The starting design is a 124-residue nanobody directed at a cAMP regulatory protein from Betaproteobacteria, possibly a single domain of it.

Target: METVRFLQQQPLFGGVGDAATQAIMQLMRPQEFAAGEVIVHEGDDGDSLFVICSGTVEVLKACPTAADPLGKRIAVLGVGDVFGEMELIDMQHRSASIRTLEPVRVLALDNGSLFRVYESDPPTFTLIVMNLARELSRRLRCIDDLAVRSPGTAAPATSD

Starting nanobody: QVQLQESGGGLVQAGGSLRLSCAASEHTFSDYTTGWFRQAPGKEREFVAAIWRYGGSTYYADSVKGRFTISRDNAKRTQYLQMSSLKPEDTAVYYCAADRAHYGGIVVDEFDYWGQGTQVTVSS

A model of the two together, with the target as the first chain:
């Protein structure tokens, strides 16, 4: 129950009911990583998405001028965040490396298991895909806002 | 829609402490990742600290690690930033932020909701 409740509270599982969440959770594999471990290397083939259950990870993108061989940190992800999902959507190589900042526990869902959800419960699969699309849409809007970048504007507040 | 209101800013001498508060109106923090950003005059807004939904993780910018502590009280719909060992370079407007969906991480300006900011000034 509490693990099902945890997943249902995450954006990926928005609108997904108890029974469907339980079924998907049974297809997921728990994994644990120590601090400083690389879970995903940019450029690798990938077949799984990951939901962070505890700890934080950094997202690194290759950058020729970066001191870190894996590149520049472009984001930090924590509990409830998902990574590795883009490769399941577009079937491309890993777009960034993921390294733990502390001990991390994840739930992994591979492409084959996601396809089984499609076959057995298409309405639930549709909700998962729509939730992913909503998350990507929000990210794109954030990128668009950064592209027009308002100098000195910290918030839409009436005073600065 | 979540509205956020910061309080607790002010003038403090170097080495001093302040606690910032951020209250949410009409919504709870339990479903949100929340955090603090700051912006000094003429500079880009920068990340300070975040606490993930359900209190699972915290993350701090290197410049404040060990000096600042983020926490929250979900029952009061309030998050806090305890700032200690303050330095003149901590002078900035501090913004509370909240986000339900978090694909882009916290290093990019992707939070959905922002407060109006509270001024912190650290004198030497």
């Amino acid at each position: 129950m509490e693990t099902v409740r945890f997943l249902q509270q995450q954006p990926l599982f928005g609108g997904v009911g108890d029974a469907a969440t339980q079924a998907i959770m049974q297809l997921m594999r728990p994994q644990e990583f120590a601090a400083g471990e690389v879970i995903v290397h940019e450029g690798d083939d990938g077949d799984s998405l990951f939901v962070i259950c505890s700890g934080t990870v950094e997202v690194l993108k290759a950058c020729p001028t970066a001191a870190d061989p894996l590149g520049k940190r472009i984001a930090v992800l924590g509990v409830g965040d998902v990574f590795g999902e883009m490769e399941l959507i577009d079937m491309q190589h890993r777009s960034a490396s993921i390294r733990t900042l502390e001990p991390v526990r994840v739930l992994a869902l591979d492409n084959g298991s996601l396809f089984r959800v499609y076959e057995s419960d298409p309405p639930t699969f549709t909700l998962i895909v729509m939730n992913l699309a909503r998350e990507l849409s929000r990210r794109l809007r954030c990128i668009d806002d950064l592209a027009v970048r308002s100098p000195g504007t910290a918030a839409p507040a009436t005073s600065d | 829609q979540v509205q956020l209101q910061e309080s607790g800013g002010g003038l403090v001498q170097a080495g001093g402490s302040l606690r910032l508060s951020c209250a949410a109106s009409e919504h709870t923090f339990s479903d949100y990742t929340t955090g603090w950003f700051r912006q000094a005059p003429g500079k880009e807004r920068e990340f300070v600290a975040a606490i993930w939904r359900y209190g699972g993780s915290t993350y701090y910018a290197d410049s404040v690690k060990g000096r600042f502590t983020i926490s929250r009280d979900n029952a009061k719909r309030t998050q806090y930033l305890q700032m200690s060992s303050l330095k003149p370079e901590d002078t900035a407007v501090y913004y509370c932020a909240a986000d339900r969906a978090h694909y882009g991480g916290i290093v990019v300006d992707e939070f959905d909701y922002w407060g109006q900011g509270t001024q912190v000034t650290v004198s030497s």

Numbering is sequential along each chain, without an antibody scheme. All structures and binding effects here are predictions, and nothing has been measured.

The nanobody sits on the target through two loops. In CDR2, W52 and Y59 lie against target strands around V76, while Y54 touches target Q9. In CDR3, D99 pairs with target R138, Y103 rests among target V82, E85, L132 and E135, I106 makes a backbone hydrogen bond with target V76, and V107 meets target I74 and A75. Each candidate carries swaps in the nanobody and is compared with the current lead, initially this design.

Q: What does D99→N do?

A: It underperforms in silico. D99 forms a salt bridge with target R138, and the candidate has no reliable pose. Asparagine is similar in size but neutral, so the charge probably matters.

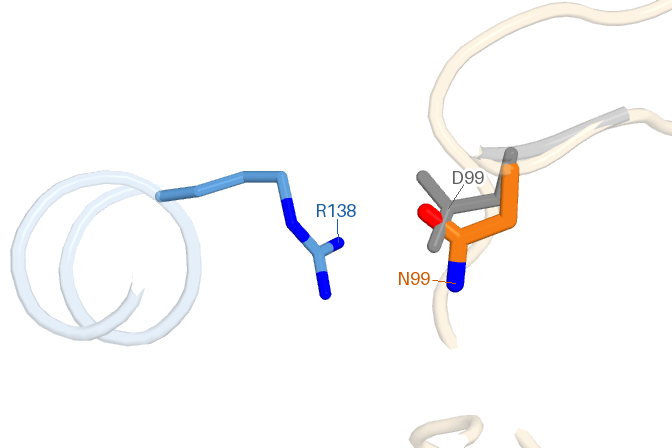
D99→N overlaid on the earlier pose near target R138, with the old side chain gray, the new one orange and target residues blue. Throughout, dashed lines are the polar contacts of just the one model drawn; the discussion ignores those that don't recur across predictions.

Q: How does H102→Y/V107→I fare?

A: The pair underperforms in silico. H102 only grazes target D81, E135 and R138, while V107 rests on target I74 and A75. Both swaps add bulk, but with no dependable pose, neither can be singled out.

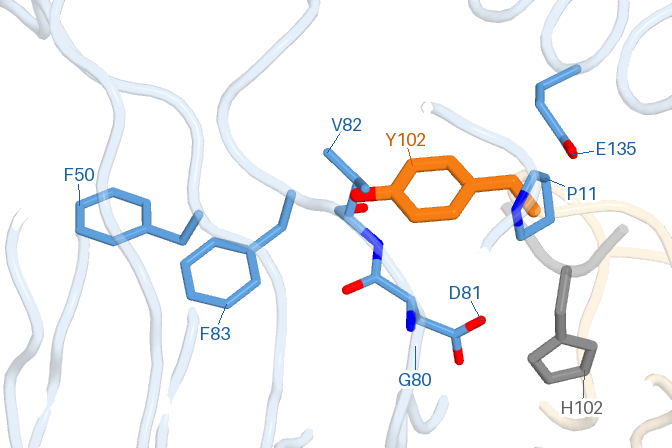
H102→Y overlaid on the earlier pose near target P11, D81 and E135.

Q: What about Y54→D?

A: This candidate outperforms in silico and becomes the current lead. Y54 leans on target Q9, whereas the aspartate makes no lasting target contact, and the pose shifts. The contacts do not explain the gain, though losing the ring may let the loop settle differently.

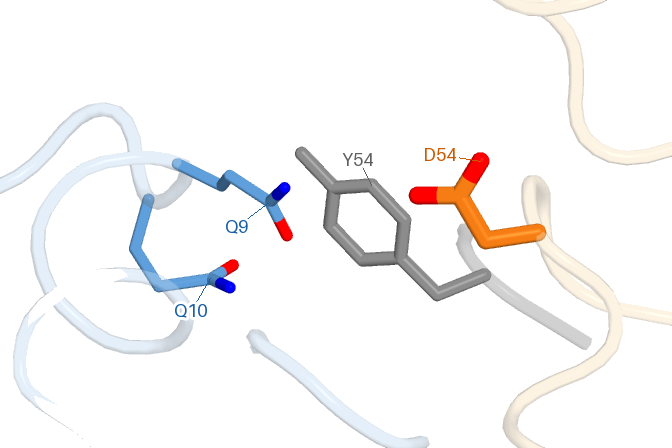
Y54→D beside target Q9 and Q10.

Q: What happens with Y59→W?

A: It underperforms in silico by a wide margin. Y59 hydrogen-bonds to target R73 and lies against target V76 and L101, while the candidate cannot be placed with confidence. Tryptophan is larger and lacks the hydroxyl, so it may suit neither role.

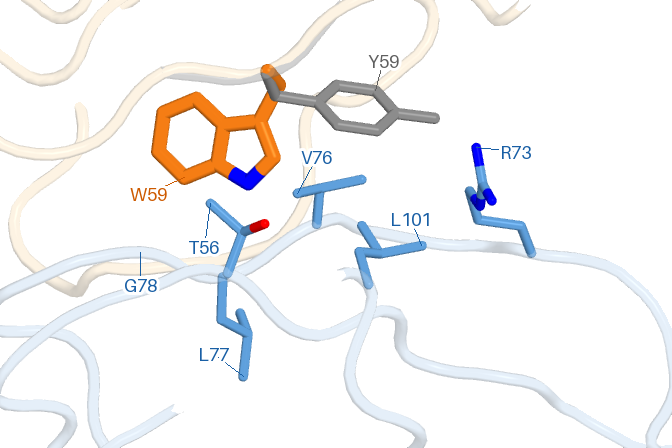
Y59→W overlaid on the earlier pose near target R73, V76 and L101.

Q: And W52→L?

A: The candidate heavily underperforms in silico, with no trustworthy pose. W52 covers target V76, L77 and G78 and hydrogen-bonds to target D81. Leucine stays hydrophobic but gives up the broad ring and its NH donor, both plausibly needed here.

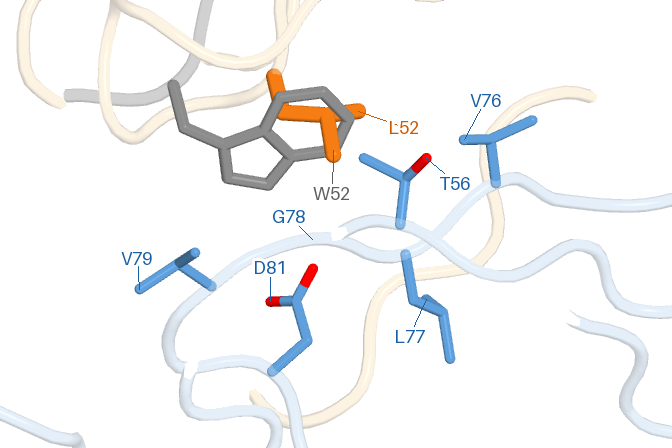
W52→L beside target V76, L77, G78 and D81.

Q: How does H102→R compare?

A: It underperforms badly in silico, and its placement is uncertain. In the current lead, H102 rests against target R138. A long, positive side chain could be repelled there or simply fit poorly.

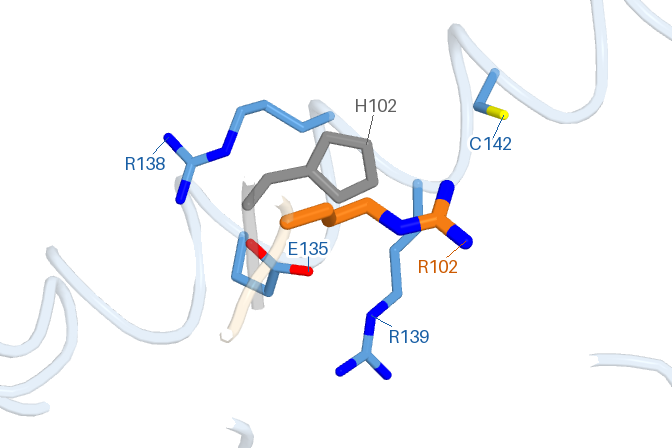
H102→R overlaid on the earlier pose near target E135, R138 and R139.

Q: What follows from G104→H?

A: In silico, it underperforms. The backbone hydrogen bond from G104 to target E135 gives way to histidine packing on target R139, and the pose moves. W52 and D54 gain contact with target V79, and A101 with target P11. However, S57 loses its bonds to the backbone of target G55 and V79, and I106 stops packing on target V76. Making room for the ring seems to cost more than it returns.

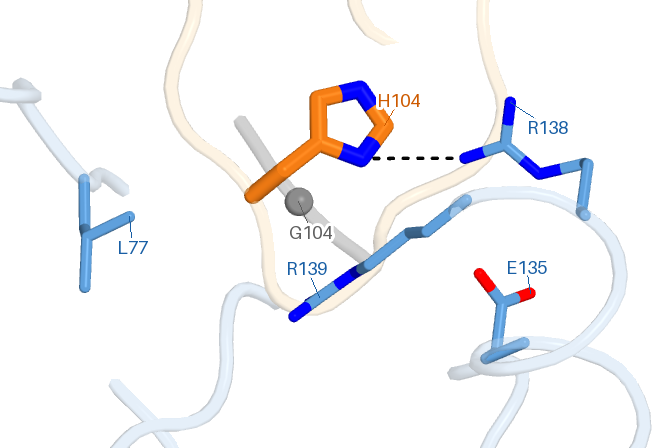
G104→H beside target L77, E135, R138 and R139.

Q: What does S57→F bring?

A: It falls far behind, underperforming in silico without a convincing pose. The small S57 tucks against target G78 and V79 and hydrogen-bonds to the backbone of target G55 and V79. Phenylalanine cannot make those side-chain bonds and is probably too large.

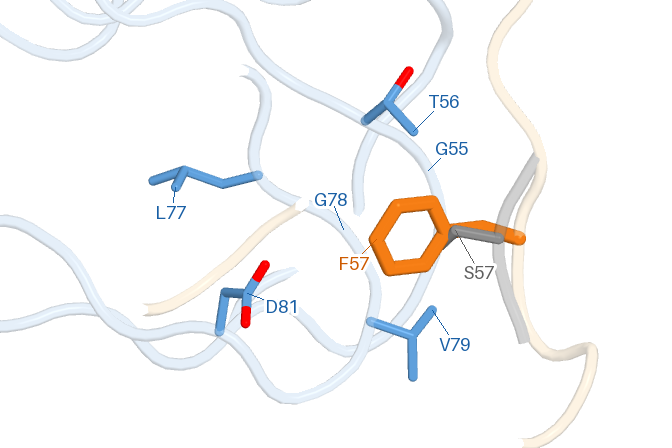
S57→F overlaid on the earlier pose near target G55, G78 and V79.

Q: What about H102→N/G104→A?

A: Together they strongly underperform in silico, and no clear pose emerges. The swaps remove the ring lying on target R138 and add a methyl where the backbone bonds to target E135. Either could be responsible.

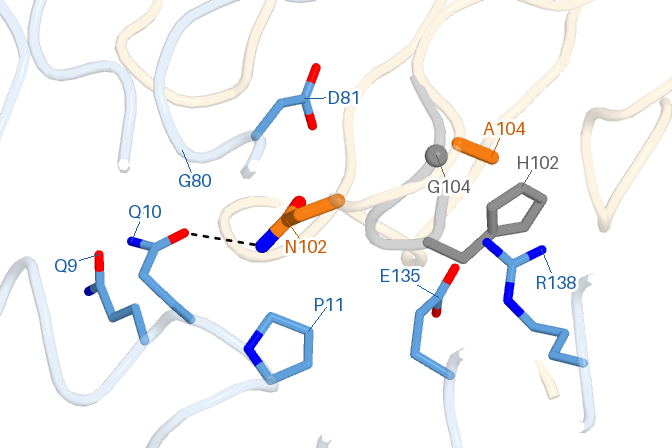
H102→N/G104→A near target D81, E135 and R138.

Q: How does V108→F fare?

A: It outperforms in silico and takes over as the current lead, keeping D54. Both side chains touch target V76, but the aromatic ring may cover that hydrophobic spot more fully. Elsewhere, E110 gains contact with target C142, while I106 loses its packing on target V76.

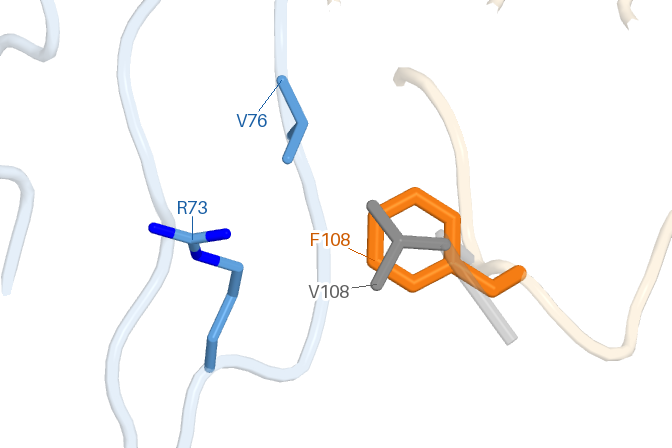
V108→F beside target R73 and V76.

Q: What happens with S57→P/G104→R?

A: This candidate underperforms sharply in silico and has no reliable placement. Proline removes the hydroxyl that bonds to target G55 and V79. Arginine adds a long side chain where glycine just brushes target A75, L77, D81, E135 and R139. Their effects cannot be separated.

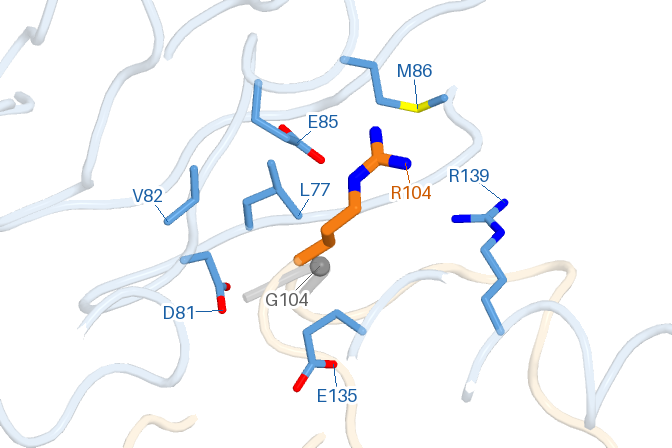
G104→R near target L77, D81, E135 and R139.

Q: And W52→L/Y103→F?

A: The combination greatly underperforms in silico, leaving the pose unresolved. W52 again gives up its ring and bond to target D81, while Y103, nestled among target L12, V82 and L132, loses its hydroxyl. W52→L alone already caused a large drop, so this says little about F103.

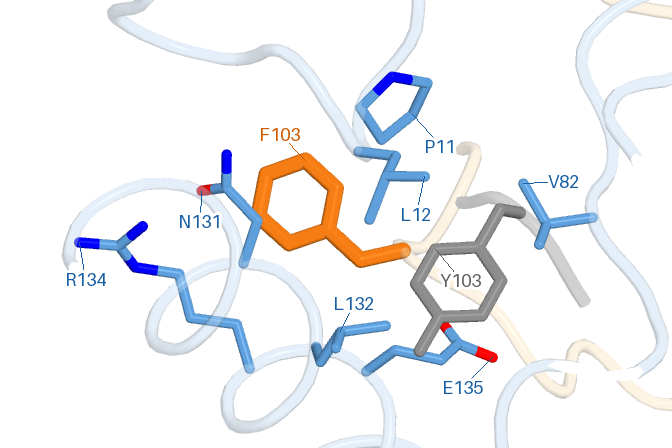
Y103→F overlaid on the earlier pose near target L12, V82, L132 and E135.

Q: What does G104→H do alongside F108?

A: Here it underperforms severely in silico, with no credible pose. Glycine makes only glancing contact with target L77, E135 and their neighbours, yet every replacement tried is in a losing candidate. Its small size or backbone freedom may be what counts.

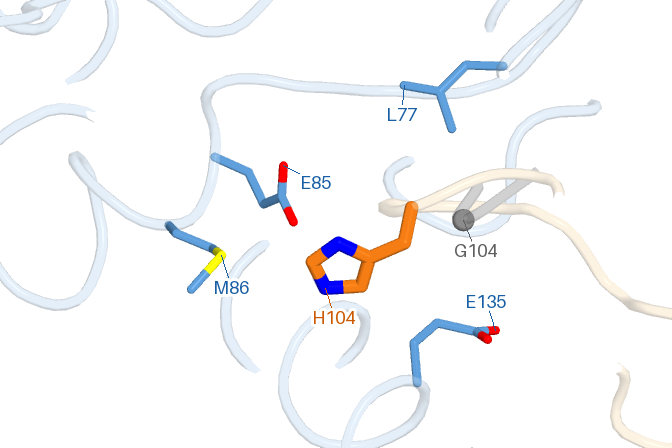
G104→H near target L77, E85, M86 and E135.

Q: How does G56→Y/I106→V compare?

A: The pair underperforms steeply in silico and cannot be positioned reliably. G56 skims target V79, and I106 bonds backbone to backbone with target V76. Valine could keep that bond, making crowding by tyrosine a plausible but untested cause.

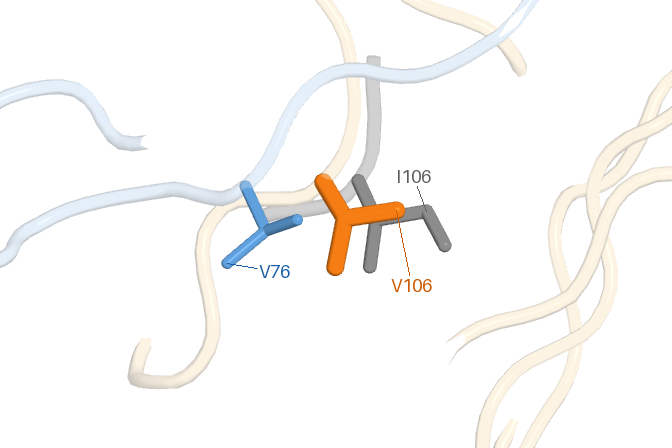
I106→V beside target V76.

Q: What comes of Y59→P?

A: It underperforms in silico by a long way, with its pose in doubt. Proline offers neither the hydroxyl for target R73 nor the flat ring for target V76 and L101, and it may distort the nanobody's backbone.

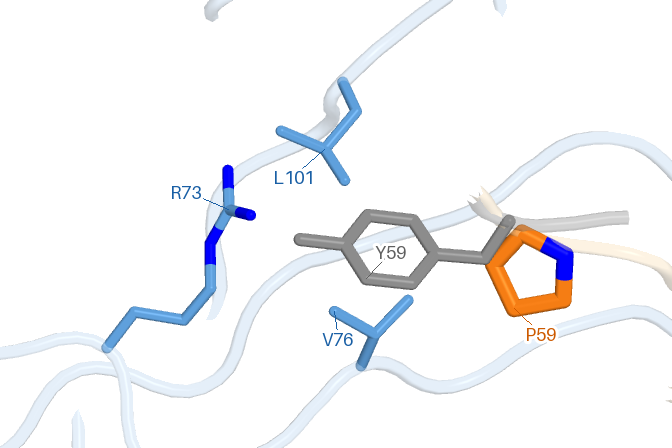
Y59→P beside target R73, V76 and L101.

Q: What about H102→G?

A: In silico, it heavily underperforms. In the current lead, H102 both touches and hydrogen-bonds to target E135 and R138, whereas glycine makes a backbone bond to target D81. Y103 gains target P11, but S57 loses its hold on target G55, G78 and V79, and nanobody R45 approaches the like-charged target R149. Histidine may help keep the whole interface aligned.

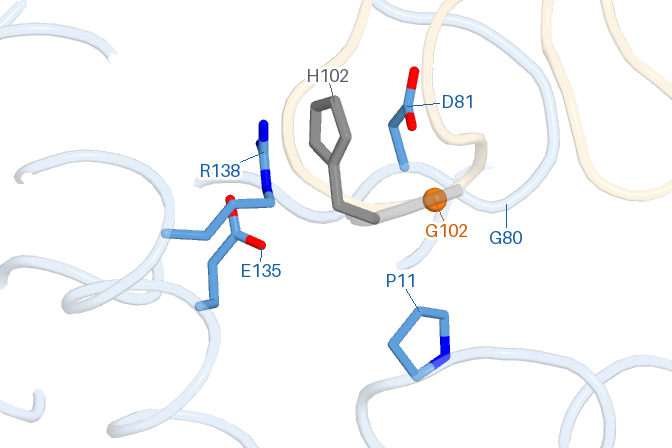
H102→G near target D81, E135 and R138.

Q: How does Y59→Q/G105→H fare?

A: The candidate markedly underperforms in silico, landing far behind with no dependable pose. Glutamine is polar but lacks the ring that covers target V76 and L101. Histidine adds bulk where the G105 backbone bonds to target D81. Either may be harmful.

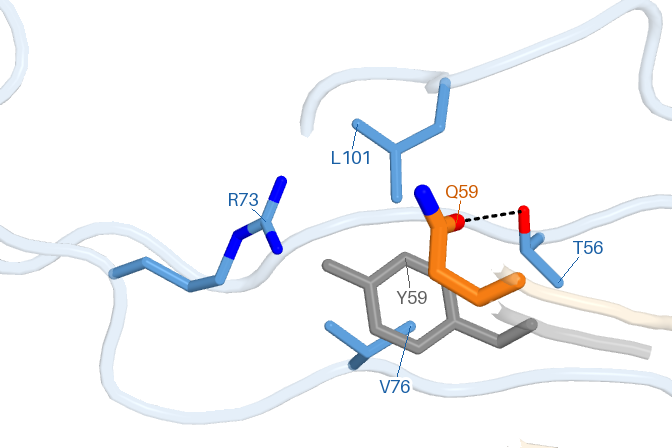
Y59→Q beside target R73, V76 and L101.

Q: What does Y103→F/E110→N do?

A: It outperforms in silico and becomes the current lead. F103 keeps tyrosine's backbone bond to target V82 and most of its packing. It drops target E85 but adds target P11 and N131, plus a backbone bond to target E135. N110 retains contact with target C142 and loses target L146. A less polar ring may sit better in this partly hydrophobic pocket, but neither swap is tested alone.

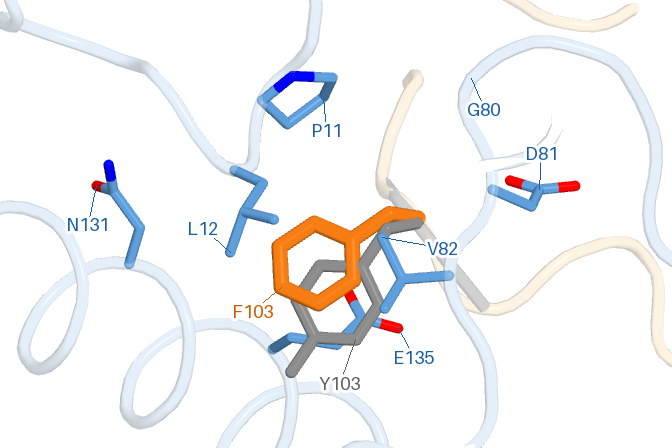
Y103→F among target P11, L12, V82, N131 and E135.

The best design overall carries Y54→D/Y103→F/V108→F/E110→N. It far outperforms the start in silico, and its predicted interface is moderately confident.

Final nanobody: QVQLQESGGGLVQAGGSLRLSCAASEHTFSDYTTGWFRQAPGKEREFVAAIWRDGGSTYYADSVKGRFTISRDNAKRTQYLQMSSLKPEDTAVYYCAADRAHFGGIVFDNFDYWGQGTQVTVSS

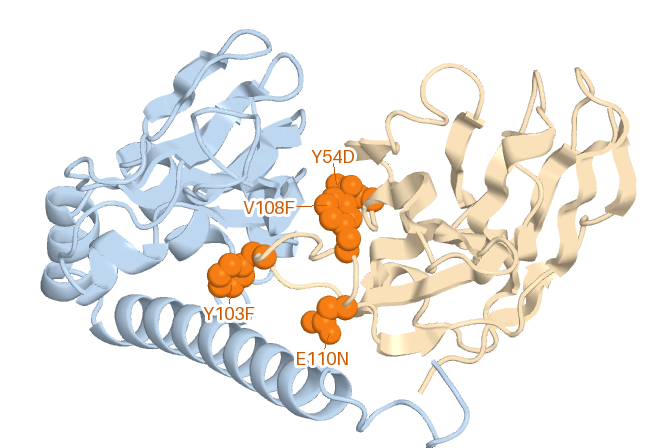
The final complex, with the target pale blue, the nanobody pale orange and the side chains that differ from the start as orange spheres.

For this target, the predictions favor aromatic cover around its V76, supplied by the nanobody's W52, Y59 and F108. W52 and Y59 also bring hydrogen-bonding groups for target D81 and R73. A small hydroxyl at nanobody position 57 suits the target backbone at G55 and V79, while position 54 does better with aspartate than tyrosine.

In CDR3, the predictions favor keeping the negative charge at 99, histidine at 102 beside target E135 and R138, and a ring at 103 among target L12, V82 and L132, with phenylalanine supported only in company with N110. The backbone of nanobody residues 103 to 106 bonds to target V82, E135, D81 and V76, so that stretch appears to need a close fit. The changes to avoid are added bulk at 57 or 104, replacement of W52, Y59 or H102, and, less certainly, side chains at G56 and G105.